# Side-chain recognition in a minibinder for a methyltransferase domain

The target is a methyltransferase domain-containing protein from Bacillaceae.

Target sequence: MDAVMAINSIEWVEQPLQVLNEFQKVLKPGGKLFLGLLGPTAGPRAHSYQRLYGKEAICNTMMPWEFERLALENGWELMDGMPVYKEEAKKLDTTNLPRFLKQALTFMWVFEFQKK

Starting minibinder sequence: FFLLLLLDLEKNTVTIIQGPDDEKGRAFYDAMSDEERRLFYEAARILFSKISEQYGVDLTFNDN

The two are predicted to dock like this:
Amino acid sequence: MDAVMAINSIEWVEQPLQVLNEFQKVLKPGGKLFLGLLGPTAGPRAHSYQRLYGKEAICNTMMPWEFERLALENGWELMDGMPVYKEEAKKLDTTNLPRFLKQALTFMWVFEFQKK
Amino acid sequence: FFLLLLLDLEKNTVTIIQGPDDEKGRAFYDAMSDEERRLFYEAARILFSKISEQYGVDLTFNDN
Repeated sequence: MDAVMAINSIEWVEQPLQVLNEFQKVLKPGGKLFLGLLGPTAGPRAHSYQRLYGKEAICNTMMPWEFERLALENGWELMDGMPVYKEEAKKLDTTNLPRFLKQALTFMWVFEFQKK
Repeated sequence: FFLLLLLDLEKNTVTIIQGPDDEKGRAFYDAMSDEERRLFYEAARILFSKISEQYGVDLTFNDN
């Protein structure tokens, strides 16, 4: 494969590294991964509240900055990143925030990675 | 409820896989607001556009 796109996929799994390894297996050297990952403000992330009552949540706990670090540590090069903000976040001036704070304000962060 | 796209330029194929309509997928969708559902599809469209431009392919409704 020359490219893989995935949205709302890796938030569901207990072992995101296994999914990244499968993407590497199917991609050619220099192949691209385009991935949308739910940010902290997404509605499905709020389902984690049920964990306080000992119930299962529908998403894992992996945040965009954690996924970014995991990928960089495991054979991926970061080519681009782009926020998807809800309207409340769009009212803020995010221009000069460090990347992890931009990510913290998102509904979704969109990555472009290249297989090393 | 997920969306996966596989692009193979050597075979000139694009494969699109949507997640199953099961209890977990419905819970995921139901936890999204109307705004978030719109943004999800916009993000998918943005990614289709990026892939189309980078690889010189047309990722419109003809990708079946």

All structures and binding outcomes described here come from computation, and none has been measured.

## 1. G25F

G25F leaves predicted binding essentially unchanged. In the binder's first helix, G25 only grazes the target's W12, whereas phenylalanine rests against it. Binder F40 also gains contact with target F107 and M108, while binder F2 loses target N8. The added packing brings no net advantage, and the starting design remains the running best.

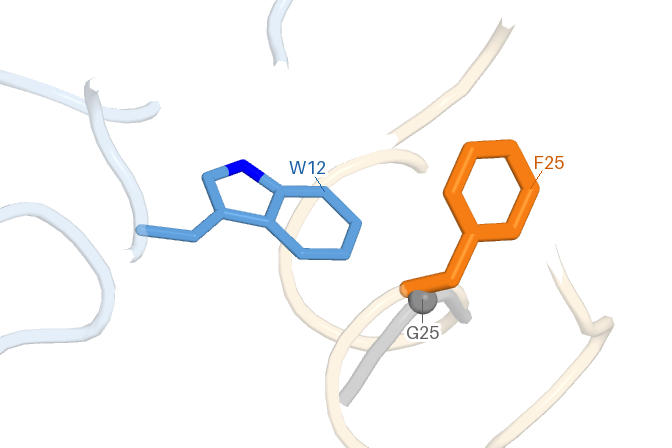
G25F beside target W12, with the old side chain in gray, the new one in orange and the target's residues in blue. Each close-up shows one of several predicted models, with close polar atoms joined by dashes; the discussion ignores those that don't recur across predictions.

## 2. L3I/L4E/A27K

This variant is predicted to bind more tightly. On the binder's first strand, I3 does what leucine did, packing against target M5 and pairing its backbone with target I7. E4 retains the contact with target A6 and adds a hydrogen bond to target S9, which leucine's side chain cannot make. In the first helix, K27 reaches target I58, which alanine hardly met.

Isoleucine's preference for strands, the new hydrogen bond and lysine's longer reach could each contribute. All three substitutions pass into the new running best.

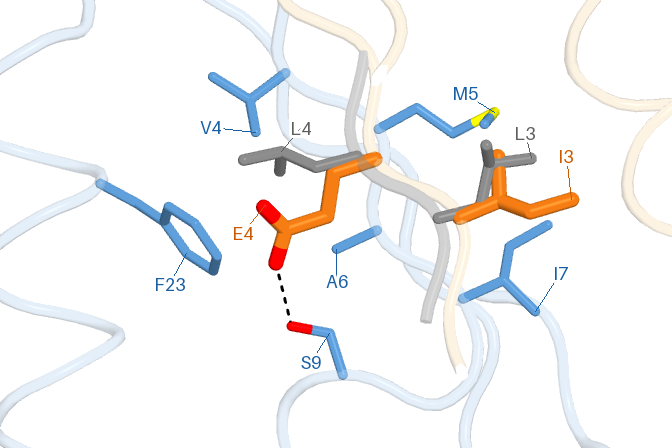
L3I and L4E beside target V4, M5, A6, I7, S9 and F23.

## 3. F1Y/E4P/L9I

F1Y/E4P/L9I is predicted to impair binding. The binder's terminal Y1 finds target V13, and I9 preserves leucine's contacts with target D2. P4, however, gives up the hydrogen bond to target S9 and most of the packing on A6. Next door, binder I3 loses both its contact with target M5 and its backbone pairing with I7.

Proline restricts the backbone and has no amide hydrogen, so distortion of the strand is a plausible cause, although P4 is not tested alone. The running best is retained.

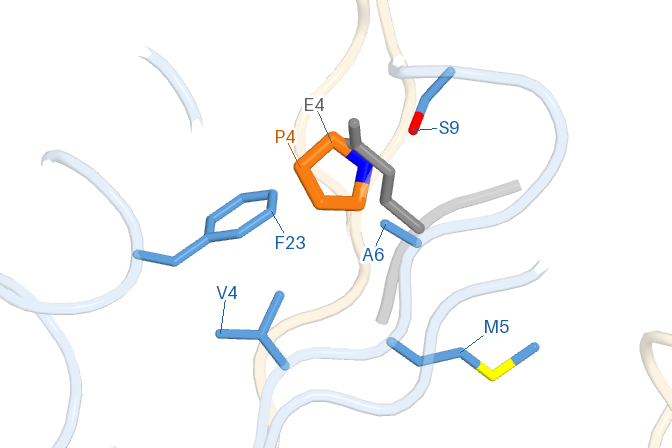
E4P near target V4, M5, A6, S9 and F23.

## 4. A31S/K50R

Predicted binding is about the same with A31S/K50R. At the end of the binder's first helix, S31 keeps alanine's contact with target P44 and adds a hydrogen bond to target H47. In the second helix, R50 reproduces lysine's packing on target F34 and its salt bridges to D80 and E112. Either positive side chain seems able to serve this acidic patch. Neither substitution is kept.

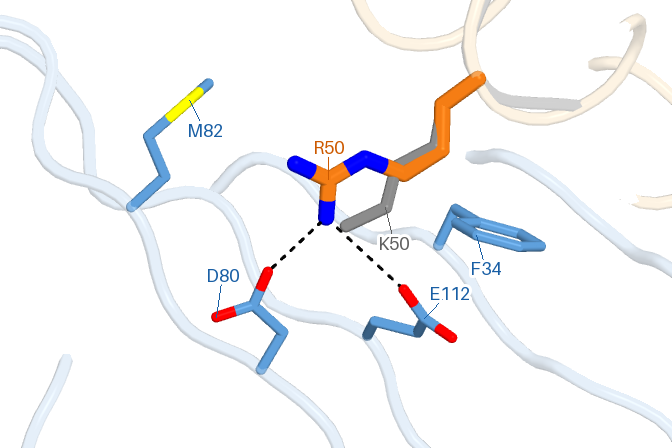
K50R with target F34, D80, M82 and E112.

## 5. L6F/A44T

The L6F/A44T variant is a better predicted binder. On the first strand, F6 lies against target M1 and V4, as leucine did, but offers a broader nonpolar face. In the second helix, T44 packs against target I7, which alanine only brushed, and nearby binder F40 gains target F107.

Both larger side chains may fill the interface more completely, though their contributions cannot be separated. This variant becomes the running best.

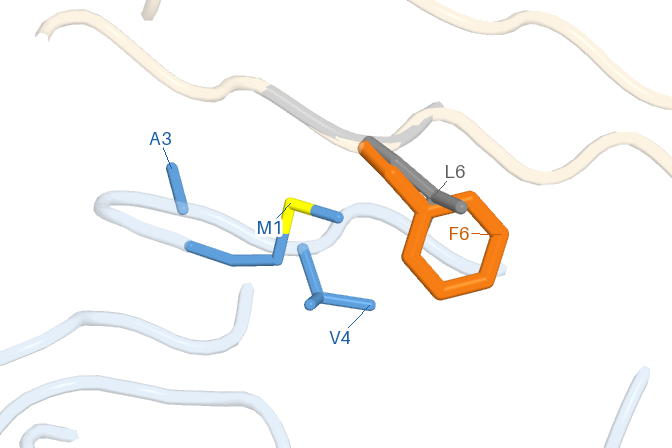
L6F beside target M1, A3 and V4.

## 6. L5M/F28G

L5M/F28G is computed to be unfavorable. Methionine at binder position 5 maintains the backbone pairing and packing with target M5. The larger change is in the first helix, where F28 touched target N8, W12, L38, P44 and I58, and glycine makes only glancing contacts. Binder K24 and K27 form new hydrogen bonds to target W12 and H47, respectively.

Removing the whole side chain may leave a gap and loosen the helix, but a cost from L5M cannot be excluded. Both substitutions are discarded.

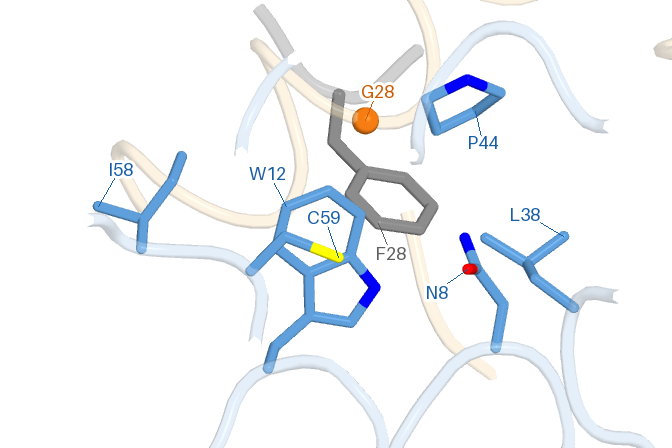
F28G among target N8, W12, L38, P44, I58 and C59.

## 7. P20E/E35D

This pair is predicted to diminish binding. Binder P20, in a loop, rested on target W12, while glutamate there finds no lasting partner. In the second helix, E35 lay along target K86 and hydrogen-bonded to the backbone of E87. Aspartate has the same charge but is one methylene shorter, and it makes neither contact.

Lost reach at position 35 and lost ring packing at position 20 are both reasonable explanations. The running best stands.

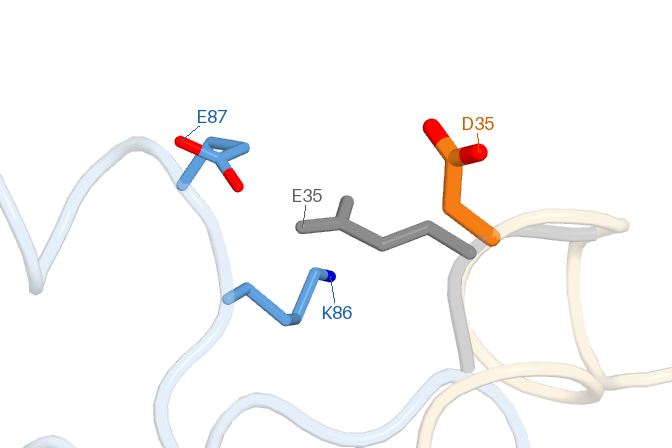
E35D near target K86 and E87.

## 8. Y55F

Y55F makes little difference to predicted binding. In the binder's second helix, tyrosine packs on target A3 and F34. Phenylalanine keeps these contacts and also touches target D2 and K32. Since this substitution is made alone, it suggests that the ring is sufficient here and the hydroxyl adds little. Y55 stays.

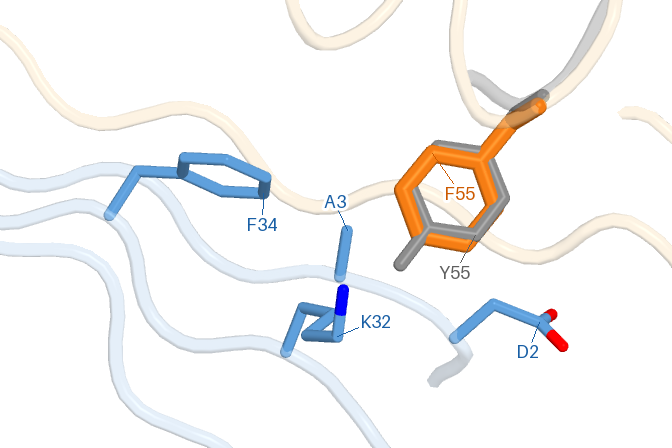
Y55F with target D2, A3, K32 and F34.

## 9. I3F/E10L/E35D

This variant is predicted to bind much more weakly. The binder shifts on the target, and none of the substituted residues holds a steady contact. Position 3 loses its packing on target M5 and backbone pairing with I7. Position 10, in the loop after the first strand, loses its salt bridge to target K28. Position 35 again lets go of target K86 and E87.

An aromatic ring may fit poorly where isoleucine sat, but with anchors lost at both ends of the strand and in the second helix, the cause is uncertain. Nothing is carried forward.

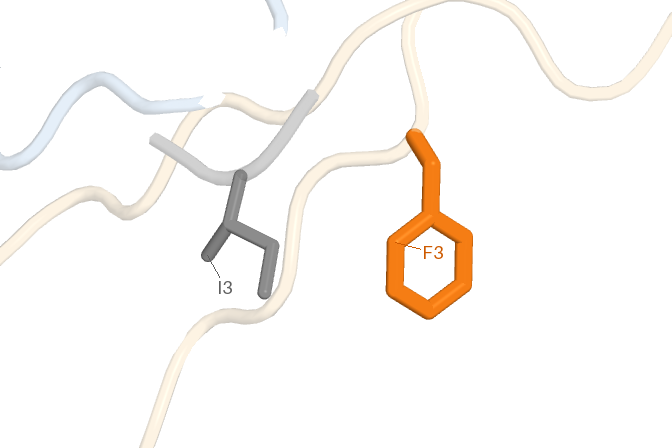
I3F, with the old binder laid onto the new pose and no target residue close enough to be drawn.

## 10. F1L/E10Q/K50G

F1L/E10Q/K50G yields a poorer predicted binder. L1 retains the backbone hydrogen bond to target N8. Neutral Q10 cannot replace glutamate's salt bridge to target K28, and G50 abandons lysine's salt bridges to target D80 and E112. Around position 50, binder I46 loses target M82 and binder Q54 loses its hydrogen bond to target K32.

The result is consistent with a cost for removing complementary charges, perhaps compounded by glycine in a helix. The running best is unchanged.

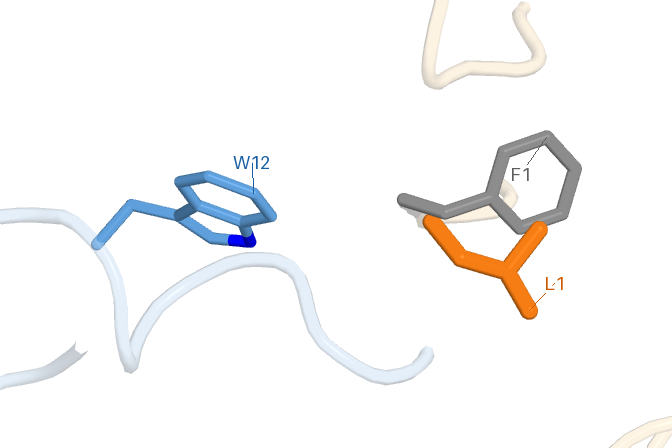
F1L near target W12.

## 11. F1M/F28M/Q54N

F1M/F28M/Q54N is predicted to improve binding. Binder M1 keeps the backbone hydrogen bond to target N8. In the second helix, the shorter N54 still contacts target K32 and F34 but no longer bonds to E112. M28 retains only W12 among phenylalanine's target partners. Meanwhile, binder K24 bonds to the backbone of target W12 and packs on I58, and binder K27 forms a backbone hydrogen bond to target H47.

The contacts do not readily explain the gain, because the same lysine contacts appeared with L5M/F28G. Methionine may let the helix settle while preserving bulk and helical character that glycine lacks. All three substitutions enter the running best.

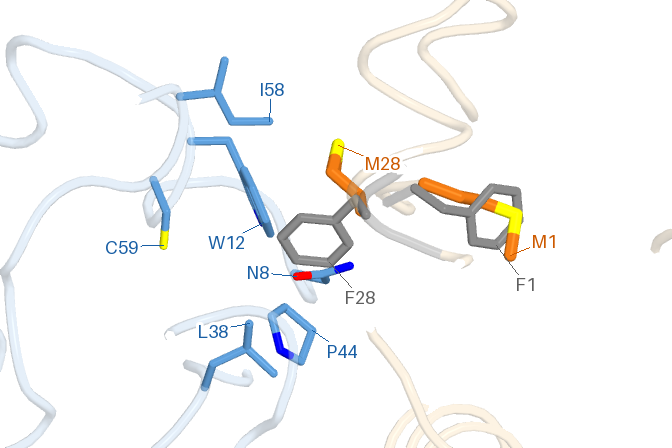
F28M and F1M, with target N8, W12, L38, P44, I58 and C59.

## 12. D8S/E36R/Y55H

D8S/E36R/Y55H is predicted to impair binding severely. No reliable bound arrangement emerges, so only the former contacts can be described. Binder D8 packed on target M1, close to the like-charged D2, and binder Y55 lay against target D2, A3 and F34. Binder E36, in the second helix, packed on target A42 and F107, bonded to the G43 backbone and formed a salt bridge with K86.

Arginine would bring a positive charge toward that lysine, making E36R a likely but unproven contributor. The variant is set aside.

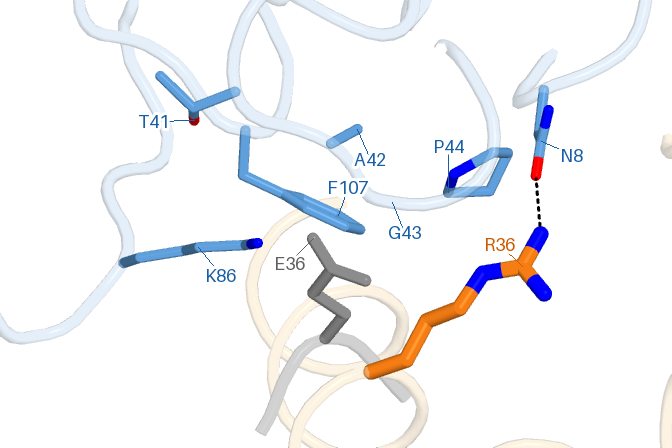
E36R with target T41, A42, G43, P44, K86 and F107.

## 13. I3W/E10V/L47F

The result of I3W/E10V/L47F is a far poorer predicted binder. In the second helix, F47 keeps leucine's nonpolar target partners, M5, I7, F34, L35 and V110, and adds G36. W3 and V10, however, lose their hold on the target. The binder moves, and its T13 now pairs with the backbone of target D2.

As in variant 9, an aromatic residue at position 3 and loss of E10 accompany a displaced binder, suggesting that the original strand pairing depends on one or both positions. The running best is kept.

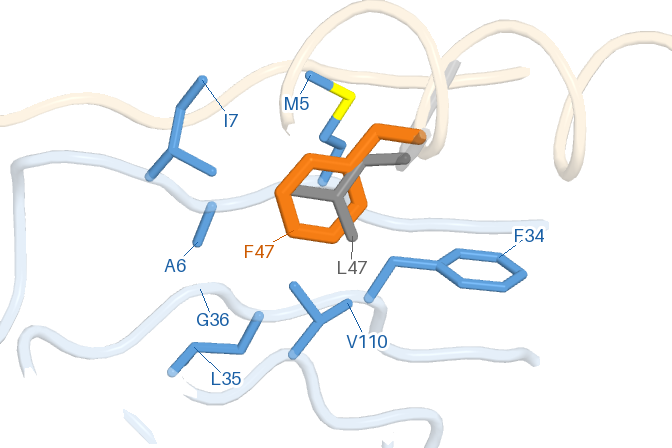
L47F among target M5, A6, I7, F34, L35, G36 and V110.

## 14. F6M/L7R/L39W

This combination is computed to be strongly unfavorable. The complex is too uncertain to assign new contacts. In the running best, binder F6 covers target M1 and V4, while binder L7 packs on target A3 and pairs with the backbone of D2 and A3. Binder L39, in the second helix, fits against target V84, K86 and F107.

Arginine could put a charge in a nonpolar site, and tryptophan could crowd the helix contact, but neither effect is isolated. None of the substitutions is adopted.

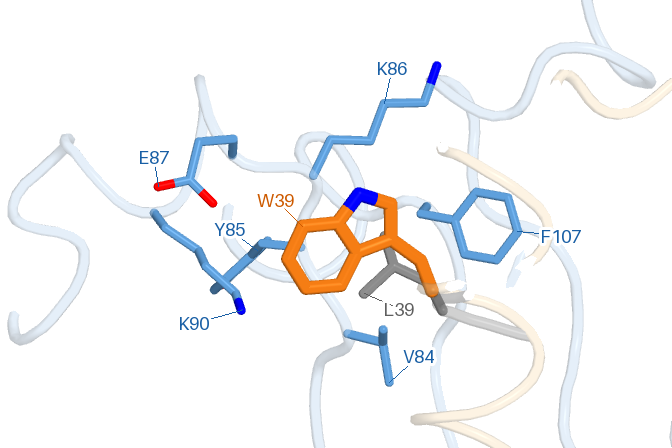
L39W with target V84, Y85, K86, E87, K90 and F107.

## 15. E10G/K27P

With E10G/K27P, the binder is predicted to bind more weakly. G10 forfeits the salt bridge to target K28. P27 still touches target I58 but loses lysine's contacts with H47, and binder K24 releases target W12 and I58. Binder M28 picks up target N8, E11 and P44, evidently without compensating.

Proline may disturb the first helix, adding to any cost of the lost charge pair. E10 and K27 remain.

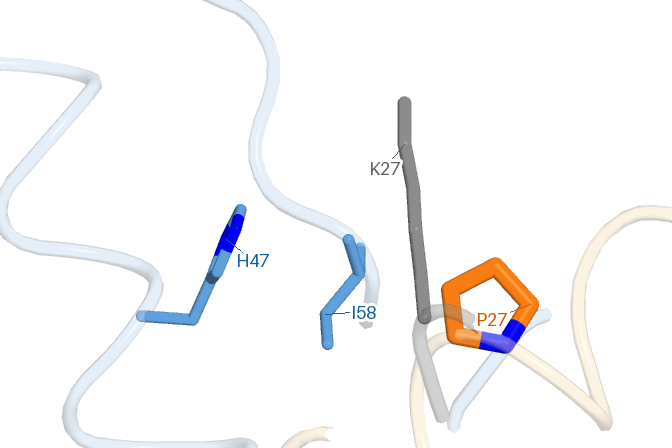
K27P beside target H47 and I58.

## 16. E4T/L5I/E10W

E4T/L5I/E10W is predicted to diminish binding sharply. Binder I5 preserves leucine's pairing and packing with target M5. The shorter T4 loses glutamate's hydrogen bond to target S9, and W10 only skims target D2 and K28. Binder I3 also loses its packing on target M5, although binder F2 and F6 gain contacts.

Threonine and isoleucine generally suit strands, so this result suggests that strand preference cannot make up for losing specific polar partners. The variant is not retained.

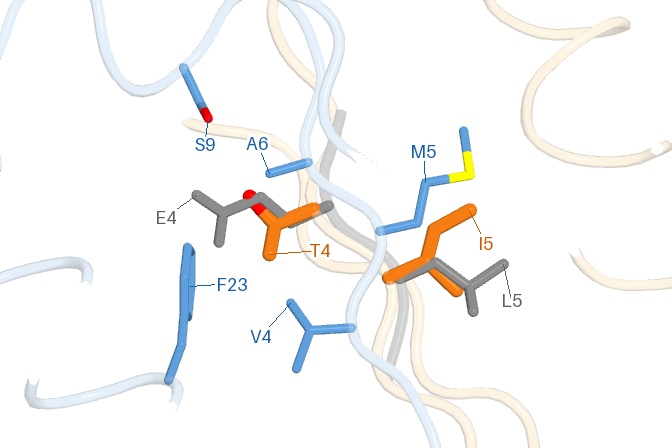
L5I and E4T beside target V4, M5, A6, S9 and F23.

## 17. Y29W

Y29W is predicted to boost binding. Neither tyrosine nor tryptophan at this position in the binder's first helix makes steady contact with the target. The one gain is nearby, where binder M32 packs on target F107. The larger ring may support the binder's own fold and help position M32, but the interface contacts do not establish a mechanism. W29 is carried forward.

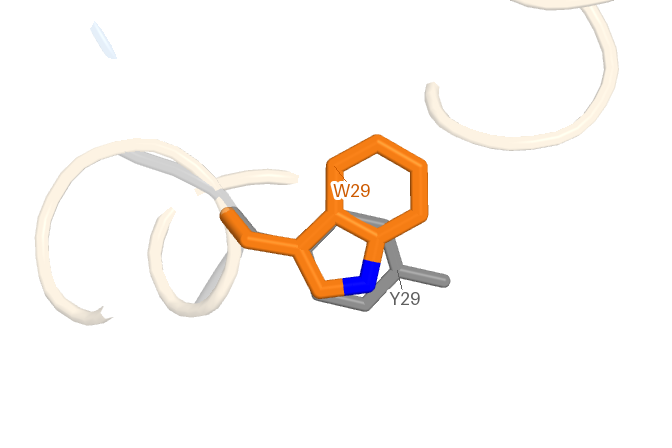
Y29W, with no target residue close enough to be drawn.

## What the target favors

Variant 17 is the best design overall and is predicted to bind much more tightly than the starting design, with a confidently modelled interface. It carries F1M/L3I/L4E/L6F/A27K/F28M/Y29W/A44T/Q54N.

Final sequence: MFIELFLDLEKNTVTIIQGPDDEKGRKMWDAMSDEERRLFYEATRILFSKISENYGVDLTFNDN

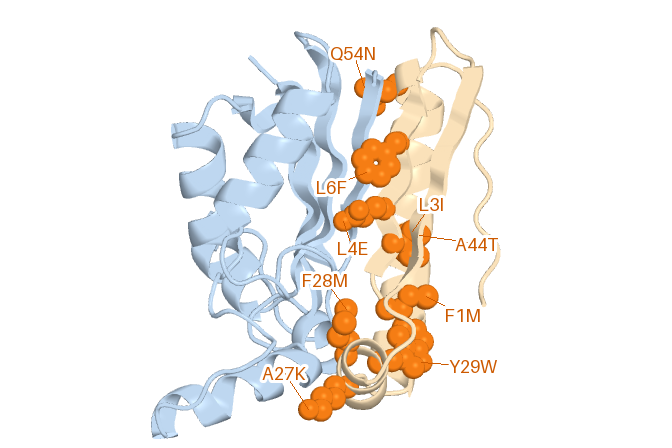
The final complex, with the target in pale blue, the binder in pale orange and side chains that differ from the start as orange spheres.

The predictions favor a binder strand paired with the target's N-terminal segment, from D2 to I7. Binder I3, L5 and L7 provide backbone hydrogen bonds and aliphatic packing, F6 covers target M1 and V4, and E4 reaches target S9. Glutamate also appears preferable at position 10: every variant replacing it fares worse, although none changes it alone and its salt bridge to target K28 is not a steady feature of the final model.

Along the second helix, the favored designs present nonpolar L39, F40, I46, L47, F48 and I51 to a target surface that includes M5, I7, F34, M82, V84 and F107, with tyrosine or phenylalanine at position 55. Complementary charges flank this surface, with binder E35 and E36 beside target K86, and lysine or arginine at position 50 facing target D80. In the first helix, binder K24, K27 and M28 meet target W12, H47 and I58, while W29 appears to help indirectly.

The predictions disfavor variants with proline in the pairing strand or first helix, aromatic residues at position 3, glycine at position 28 or 50, or shortened or reversed charges near target K86. Arginine at position 7 and tryptophan at position 39 also warrant caution. These warnings all come from combined substitutions, so they mark risks without fixing the cost of any one residue.